# Fitting a minibinder to a diguanylate cyclase

How can a small helical protein cover a patch of greasy side chains while accommodating the charges and exposed backbone around it? That is the problem posed by this site on a diguanylate cyclase from Chromatiaceae.

Target sequence, possibly a single domain: MLDIELIRCKRYDLVCCLAELKIDSIDDLRATHGQIAAEAVLMQCGVRLATIIRGCDMLGRLDGERFGLILPRTSLQHGIIAVERIRAILAATSLGLPDSDERVQVSLSIGIAALQETIPERKHLQQLAHRRLERALQAGRGQLVAEAS

Starting binder, 69 residues: MLLFDPEFMRRLLEALRFSPAALELAFEYHESIREAGGDPALQEERRREFERRFYEFLQSPEYRRERAR

Folding the sequences together gives this model.
């Protein structure tokens, strides 16, 4: 029979966040400069993000346009601080375009959710983060959404 | 300092939906990176080990039982 107190202690140790990130202007960039330029900007953004995050954080592209960021052992409050720092740094960064001396500034829309928010109802963590990303995009972009709705 | 492969990320996110064992692997990775003390070569080794252990876990009876629920 499982020790209820051990189960409670394990739950408290299971802090993790998931964020979904999207470059606000990626569709406009693709339309204006083409798919190769859009992919180059996505790659540069990914490299910059990987430089900013902790070594234990797990960053990767989820599809052609979104990044997934897993923050192990990170509370929602600390996760919000981390992704807001990422958003601010990226907003202050310019990225280069292939075949040109032109540079562009980008902004990120971010949805973040914590594993603790899925308990006890066993909600789907990625779906929460994704819905919050979608709300950030609809709310005028360049925003972080971390609250339920 | 490379991005995780999109397929790896997809599989990890799927496992984290329902597998406490997958979360434990992610926490072990977190600790192994912290123990590497900022050494880039050691961190890369720990990352490769994590990727390998995770793919092995996906083939384990434990994961298959968790997924079947």
């Amino acid at each position: 029979m499982l020790d209820i107190e051990l189960i409670r202690c394990k739950r408290y140790d299971l802090v993790c966040c998931l964020a979904e990130l999207k470059i606000d202007s990626i569709d406009d960039l693709r339309a204006t400069h083409g798919q190769i330029a859009a992919e180059a900007v996505l790659m540069q953004c990914g490299v910059r993000l990987a430089t900013i995050i902790r070594g234990c954080d797990m960053l990767g592209r989820l599809d052609g346009e979104r990044f997934g960021l897993i923050l192990p052992r990170t509370s929602l409050q600390h996760g919000i601080i981390a992704v807001e720092r990422i958003r601010a740094i990226l907003a202050a960064t310019s990225l280069g375009l292939p075949d040109s001396d032109e540079r562009v500034q980008v902004s990120l829309s971010i949805g973040i959710a914590a594993l603790q928010e899925t308990i006890p109802e066993r909600k789907h963590l990625q779906q929460l983060a994704h819905r919050r990303l979608e709300r950030a995009l609809q709310a005028g972009r360049g925003q972080l959404v971390a609250e339920a709705s | 300092m490379l991005l995780f492969d999109p397929e790896f990320m997809r599989r990890l996110l799927e496992a984290l939906r329902f597998s406490p064992a997958a979360l434990e692997l992610a926490f072990e990775y977190h600790e192994s990176i912290r123990e590497a003390g900022g050494d880039p070569a050691l961190q890369e080794e720990r990352r490769r080990e994590f990727e390998r252990r995770f793919y092995e876990f996906l083939q384990s009876p434990e994961y298959r039982r968790e997924r079947a629920r």

All structures and outcomes here are predictions, untested by experiment. Each candidate is made from, and compared with, the best design so far, and only improvements are carried forward.

## His30Gln

Problem: Binder His30, in helix 2, rests against target Cys56, Pro72 and Arg73. What does glutamine do here?

Solution: Predicted binding is about the same, so histidine stays. Glutamine keeps those contacts and adds a hydrogen bond to the Pro72 backbone, which may merely replace one with water.

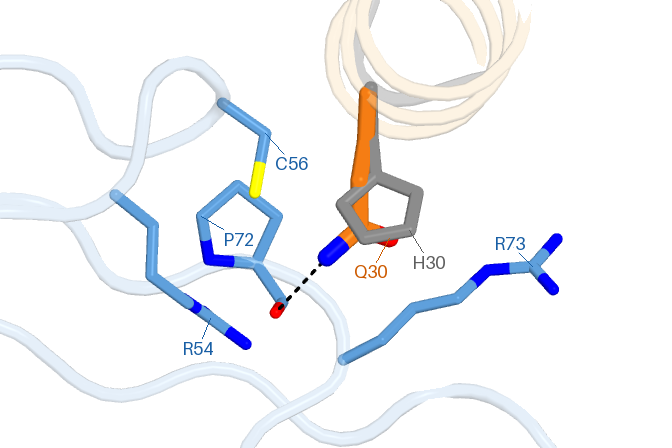
His30Gln, with the old side chain gray, the new one orange, and target Cys56, Pro72 and Arg73 blue. Throughout, dashed lines are the polar contacts of just the one model drawn; the description keeps to bonds found in a majority of the models.

## Leu23Met

Problem: Binder Leu23, in helix 2, touches target Leu14, Cys16 and Leu115. How does methionine compare?

Solution: It is predicted to bind more weakly. Only the Cys16 contact survives, suggesting that a flexible, unbranched chain fills this space less well.

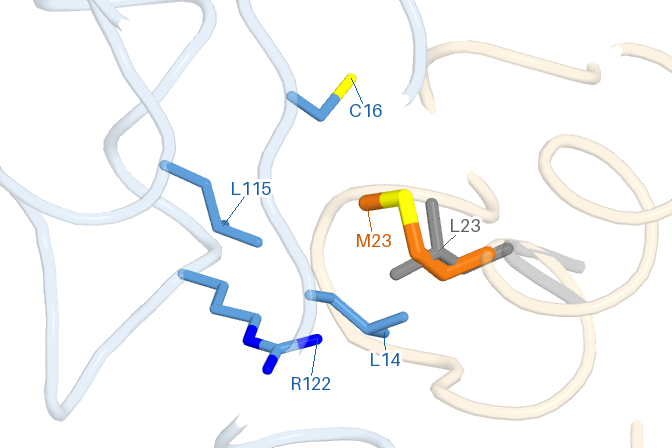
Leu23Met beside target Leu14, Cys16 and Leu115.

## Phe4Glu and Pro6Phe

Problem: The binder's loop residue Phe4 lies against target Met58 and Leu59, sharing a backbone hydrogen bond with Leu59. Pro6, in helix 1, meets target Arg61. What follows from both replacements?

Solution: The candidate underperforms badly in silico and cannot be placed reliably. Putting charge on a nonpolar patch is a plausible cause, but neither replacement is isolated.

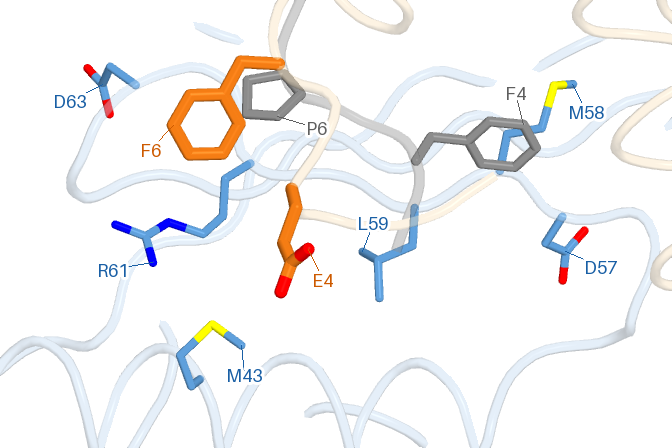
Phe4Glu and Pro6Phe, overlaid on the earlier pose, near target Met58, Leu59 and Arg61.

## Met9Phe

Problem: Binder Met9, in helix 1, covers target strand residues Met58, Leu59, Gly60, Gly68 and Ile70. What happens with phenylalanine?

Solution: This candidate is predicted to bind more tightly, and Phe9 is kept. The ring also reaches target Leu62, and probably suits the flat surface left by the glycines. Elsewhere, binder Phe4, Pro6 and Leu13 lose some packing.

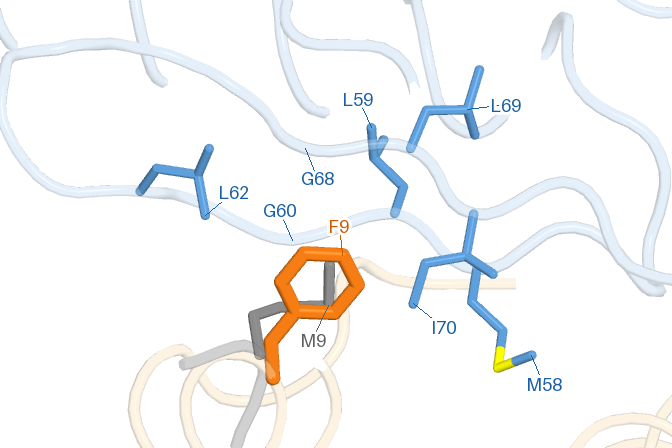
Met9Phe with target Met58, Gly60, Leu62, Gly68 and Ile70.

## Leu23Val

Problem: Binder Leu23 now contacts target Leu14 and Cys16. How does valine fare?

Solution: Predicted binding is far weaker, with no dependable bound arrangement. Valine may be too short, and it is less suited to helices.

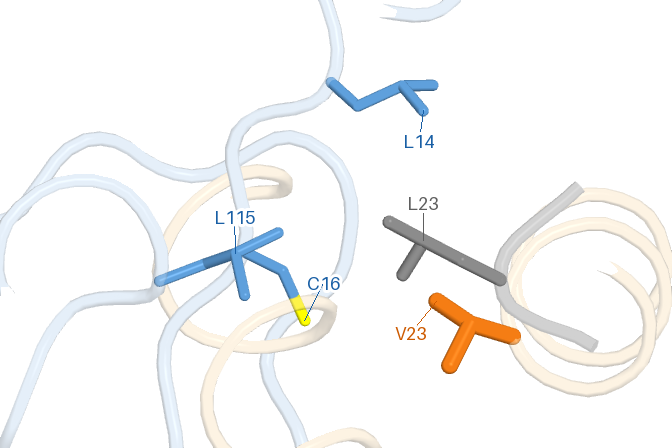
Leu23Val, overlaid on the earlier pose, near target Leu14, Cys16 and Leu115.

## Phe27Leu and His30Gln

Problem: In binder helix 2, Phe27 touches target Leu14, Val15, Cys16, Pro72 and Arg73, while His30 meets Cys56, Pro72 and Arg73. What if both change?

Solution: The pair underperforms severely in silico, and its placement is uncertain. Since His30Gln alone was neutral earlier, suspicion falls on the lost phenyl ring or the combination.

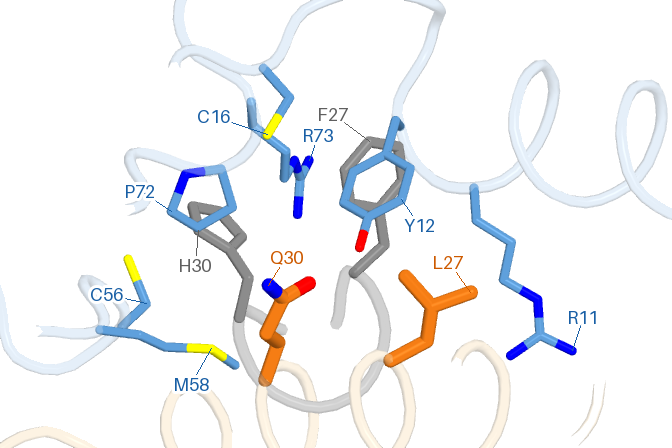
Phe27Leu and His30Gln near target Cys16, Cys56, Pro72 and Arg73.

## Leu13Ile and Pro20Asp

Problem: Binder Leu13, in helix 1, contacts target Leu18 and Ile70. Pro20, in helix 2, grazes target Arg122. What do isoleucine and aspartate do?

Solution: Together they outperform the best design so far in silico, and both are kept. Ile13 adds target Gln126, and Asp20 forms a salt bridge with Arg122. Binder Arg17 and Ser19 gain hydrogen bonds to the same target loop. Charge pairing may help, though neither replacement can take sole credit.

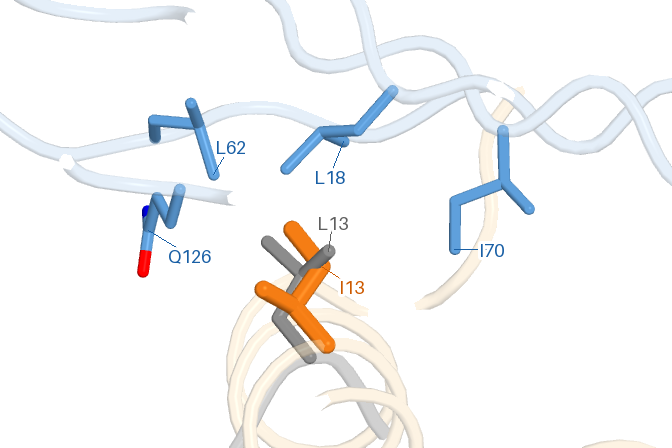
Leu13Ile among target Leu18, Leu62, Ile70 and Gln126.

## Leu23Phe

Problem: Binder Leu23 still sits against target Leu14 and Cys16. What does an aromatic ring change?

Solution: The candidate is predicted to bind more weakly. Phe23 touches target Cys16, Leu115 and Arg122 but loses Leu14, and binder Arg17 loses its hydrogen bonds to target Lys123. The ring may crowd that loop.

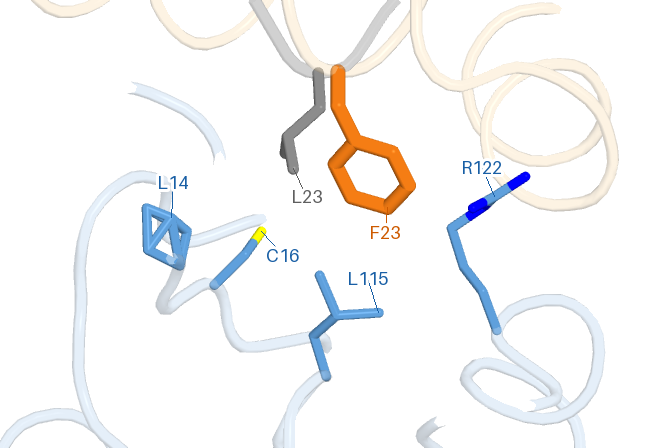
Leu23Phe with target Leu14, Cys16, Leu115 and Arg122.

## Phe4Tyr and Ile33Lys

Problem: Binder Phe4 touches target Met58 and bonds to the Leu59 backbone. Ile33, in helix 2, covers target Gly55 and Cys56. How do tyrosine and lysine compare?

Solution: Much weaker binding is predicted. Both positions keep their partners, and binder Leu3 loses target Gly60, which hardly explains the drop. Shielding either new polar group from water could be costly.

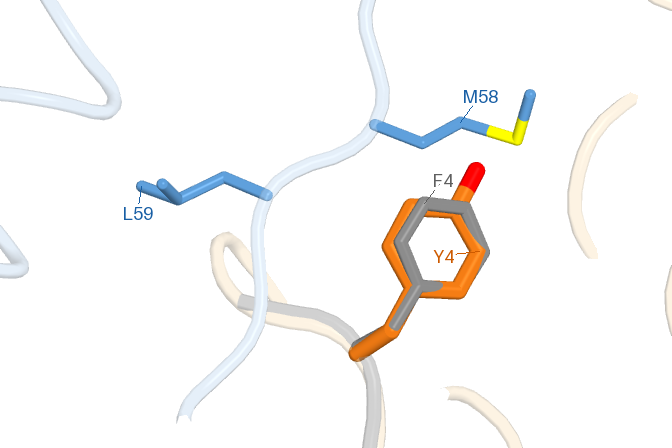
Phe4Tyr beside target Met58 and Leu59.

## Phe9Glu

Problem: Binder Phe9 spans the target strands, including Met58, Leu62 and Ile70. What happens with glutamate?

Solution: It underperforms drastically in silico, leaving no trustworthy pose. This nonpolar surface probably cannot compensate for stripping water from a carboxylate.

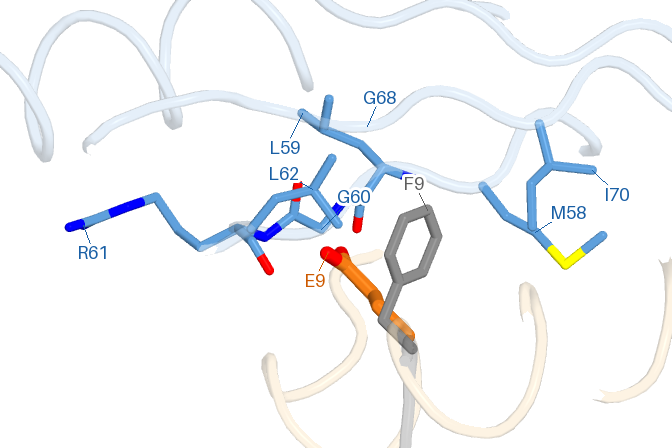
Phe9Glu, overlaid on the earlier pose, near target Met58, Leu62 and Ile70.

## Arg17Met and Asp20Tyr

Problem: Binder Arg17, in helix 1, hydrogen-bonds to the backbone of target Lys123, and Asp20 pairs with target Arg122. What if both become uncharged?

Solution: Predicted binding hardly changes, and neither is adopted. Met17 lies against target Arg122, Lys123, Leu125 and Gln126, and Tyr20 against Leu14 and Arg122. New packing may offset the lost polar bonds.

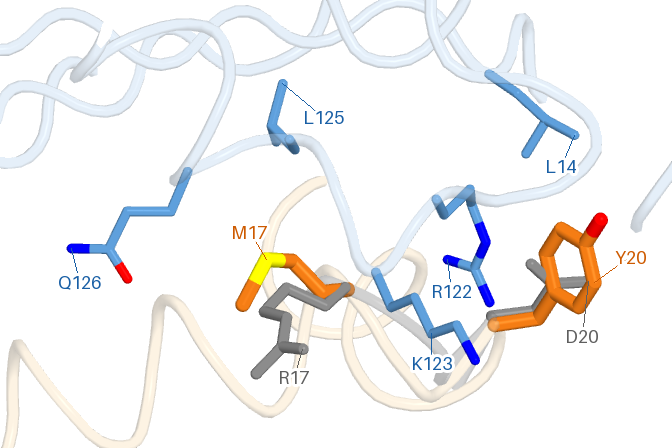
Arg17Met and Asp20Tyr with target Leu14, Arg122, Lys123 and Leu125.

## Phe27Leu

Problem: Binder Phe27 contacts target Leu14, Val15, Pro72 and Arg73. What does leucine do on its own?

Solution: It underperforms in silico. The Val15 contact disappears, and binder Leu3 loses target Gly60 and Arg61. The broader ring likely spans these target loops better.

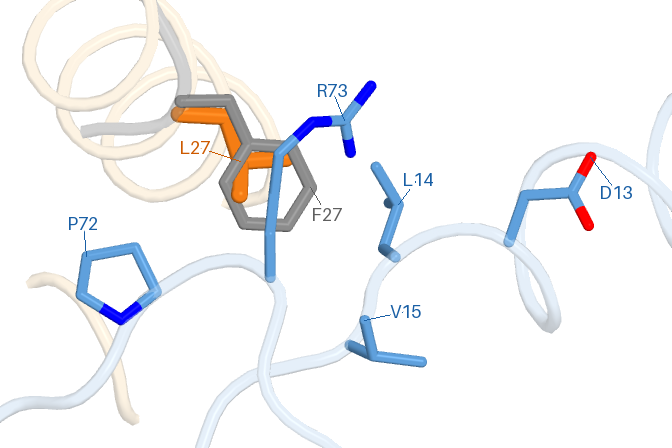
Phe27Leu near target Leu14, Val15, Pro72 and Arg73.

## Ala26Gly

Problem: Binder Ala26, in helix 2, only brushes target Met58 and Pro72. What follows from removing its methyl group?

Solution: The candidate is predicted to bind far more weakly. Local contacts are unchanged and do not explain this, although binder Arg17 loses a backbone bond to target Lys123. Glycine may destabilize the helix.

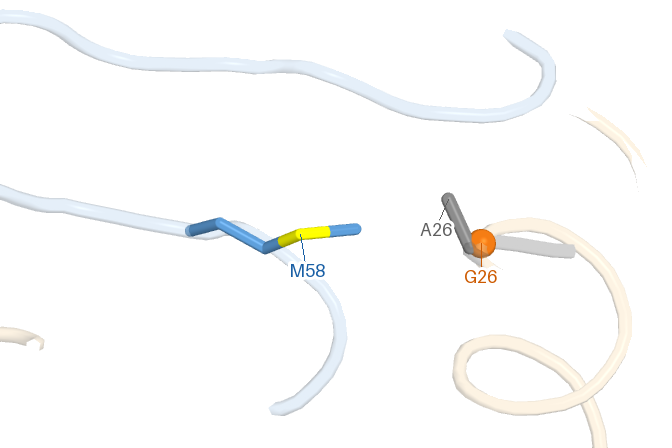
Ala26Gly beside target Met58.

## Phe27Leu and Tyr29Leu

Problem: Binder Phe27 touches target Leu14, Val15, Pro72 and Arg73. Tyr29, also in helix 2, meets target Cys56 and Met58 and hydrogen-bonds to the Gly55 backbone. How do two leucines fare?

Solution: They underperform sharply in silico. Leu27 keeps only Pro72 and Arg73, and Leu29 finds no lasting partner. Losing tyrosine apparently compounds the cost of Phe27Leu.

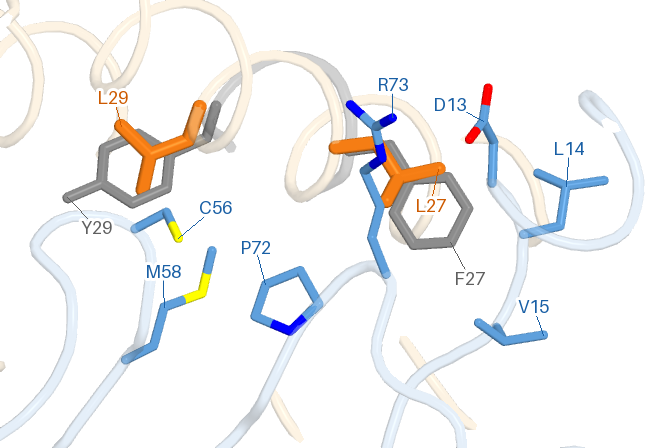
Phe27Leu and Tyr29Leu with target Leu14, Cys56, Met58 and Pro72.

## Arg17Glu

Problem: Binder Arg17 leans on target Lys123 and bonds to its backbone. What does reversing the charge do?

Solution: Tighter binding is predicted, and Glu17 is kept. It touches target His124 and Leu125, hydrogen-bonds to the Leu125 backbone, and bonds through its own backbone to Arg122. An acid probably suits this positively charged loop.

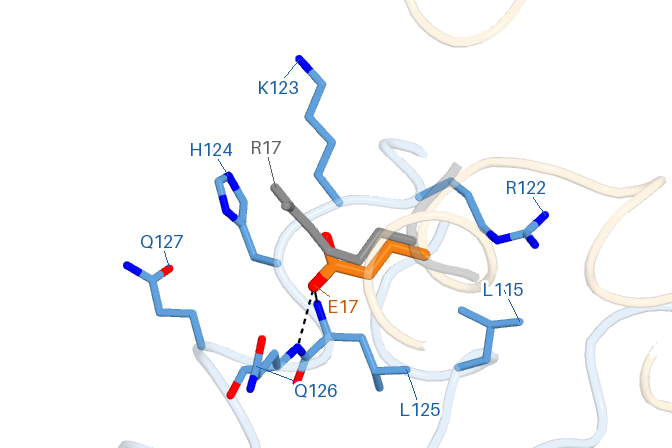
Arg17Glu near target Arg122, Lys123, His124 and Leu125.

## Asp20Phe

Problem: Binder Asp20 forms a salt bridge with target Arg122. How does phenylalanine compare?

Solution: It is predicted to bind more weakly. The ring trades Arg122 for target Cys9 and Leu14. Tyrosine retained Arg122 in the earlier, neutral pair, so engaging that arginine may be what matters.

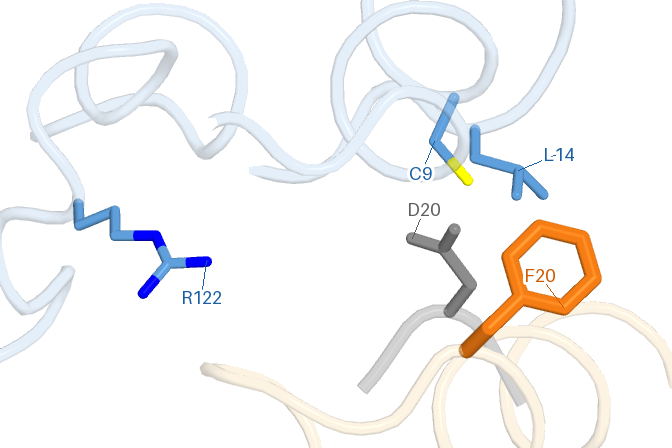
Asp20Phe with target Cys9, Leu14 and Arg122.

## Phe18Thr

Problem: Binder Phe18, in helix 1, makes glancing contact with target Arg122. What does threonine change?

Solution: Performance in silico is similar, so Phe18 stays. Threonine also just skims Arg122, suggesting that this side chain contributes little.

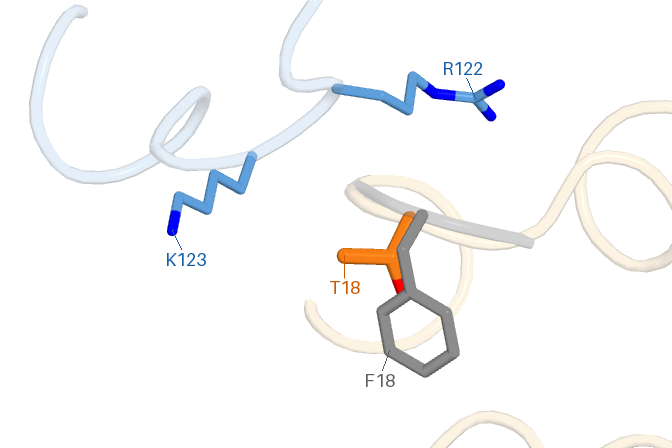
Phe18Thr beside target Arg122 and Lys123.

## What this target wants

The best design overall carries Met9Phe, Leu13Ile, Arg17Glu and Pro20Asp. Its interface is confidently modelled, and it is predicted to bind far more tightly than the starting binder.

Final sequence: MLLFDPEFFRRLIEALEFSDAALELAFEYHESIREAGGDPALQEERRREFERRFYEFLQSPEYRRERAR

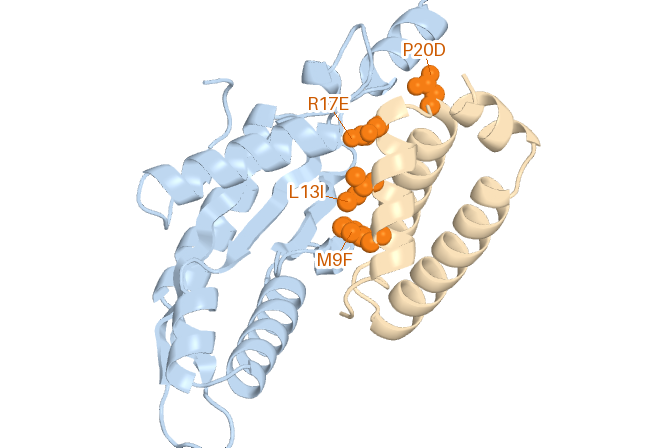
The final complex, with the target pale blue, the binder pale orange, and side chains that differ from the start as orange spheres.

The predictions favor a nonpolar center, with binder Phe9 over the target strands, flanked by Leu3, Phe4 and Ile13. Along helix 2, they favor leucine at 23 over methionine, valine or phenylalanine, alanine over glycine at 26, and aromatic rings at 27 and probably 29. At the edge, they favor acids at binder positions 17 and 20, facing the target loop around Arg122.

They disfavor charge at binder position 9 and smaller side chains in place of the interface rings of helix 2. Added polarity at 4 and 33 also looks risky, though those replacements appear only in combinations.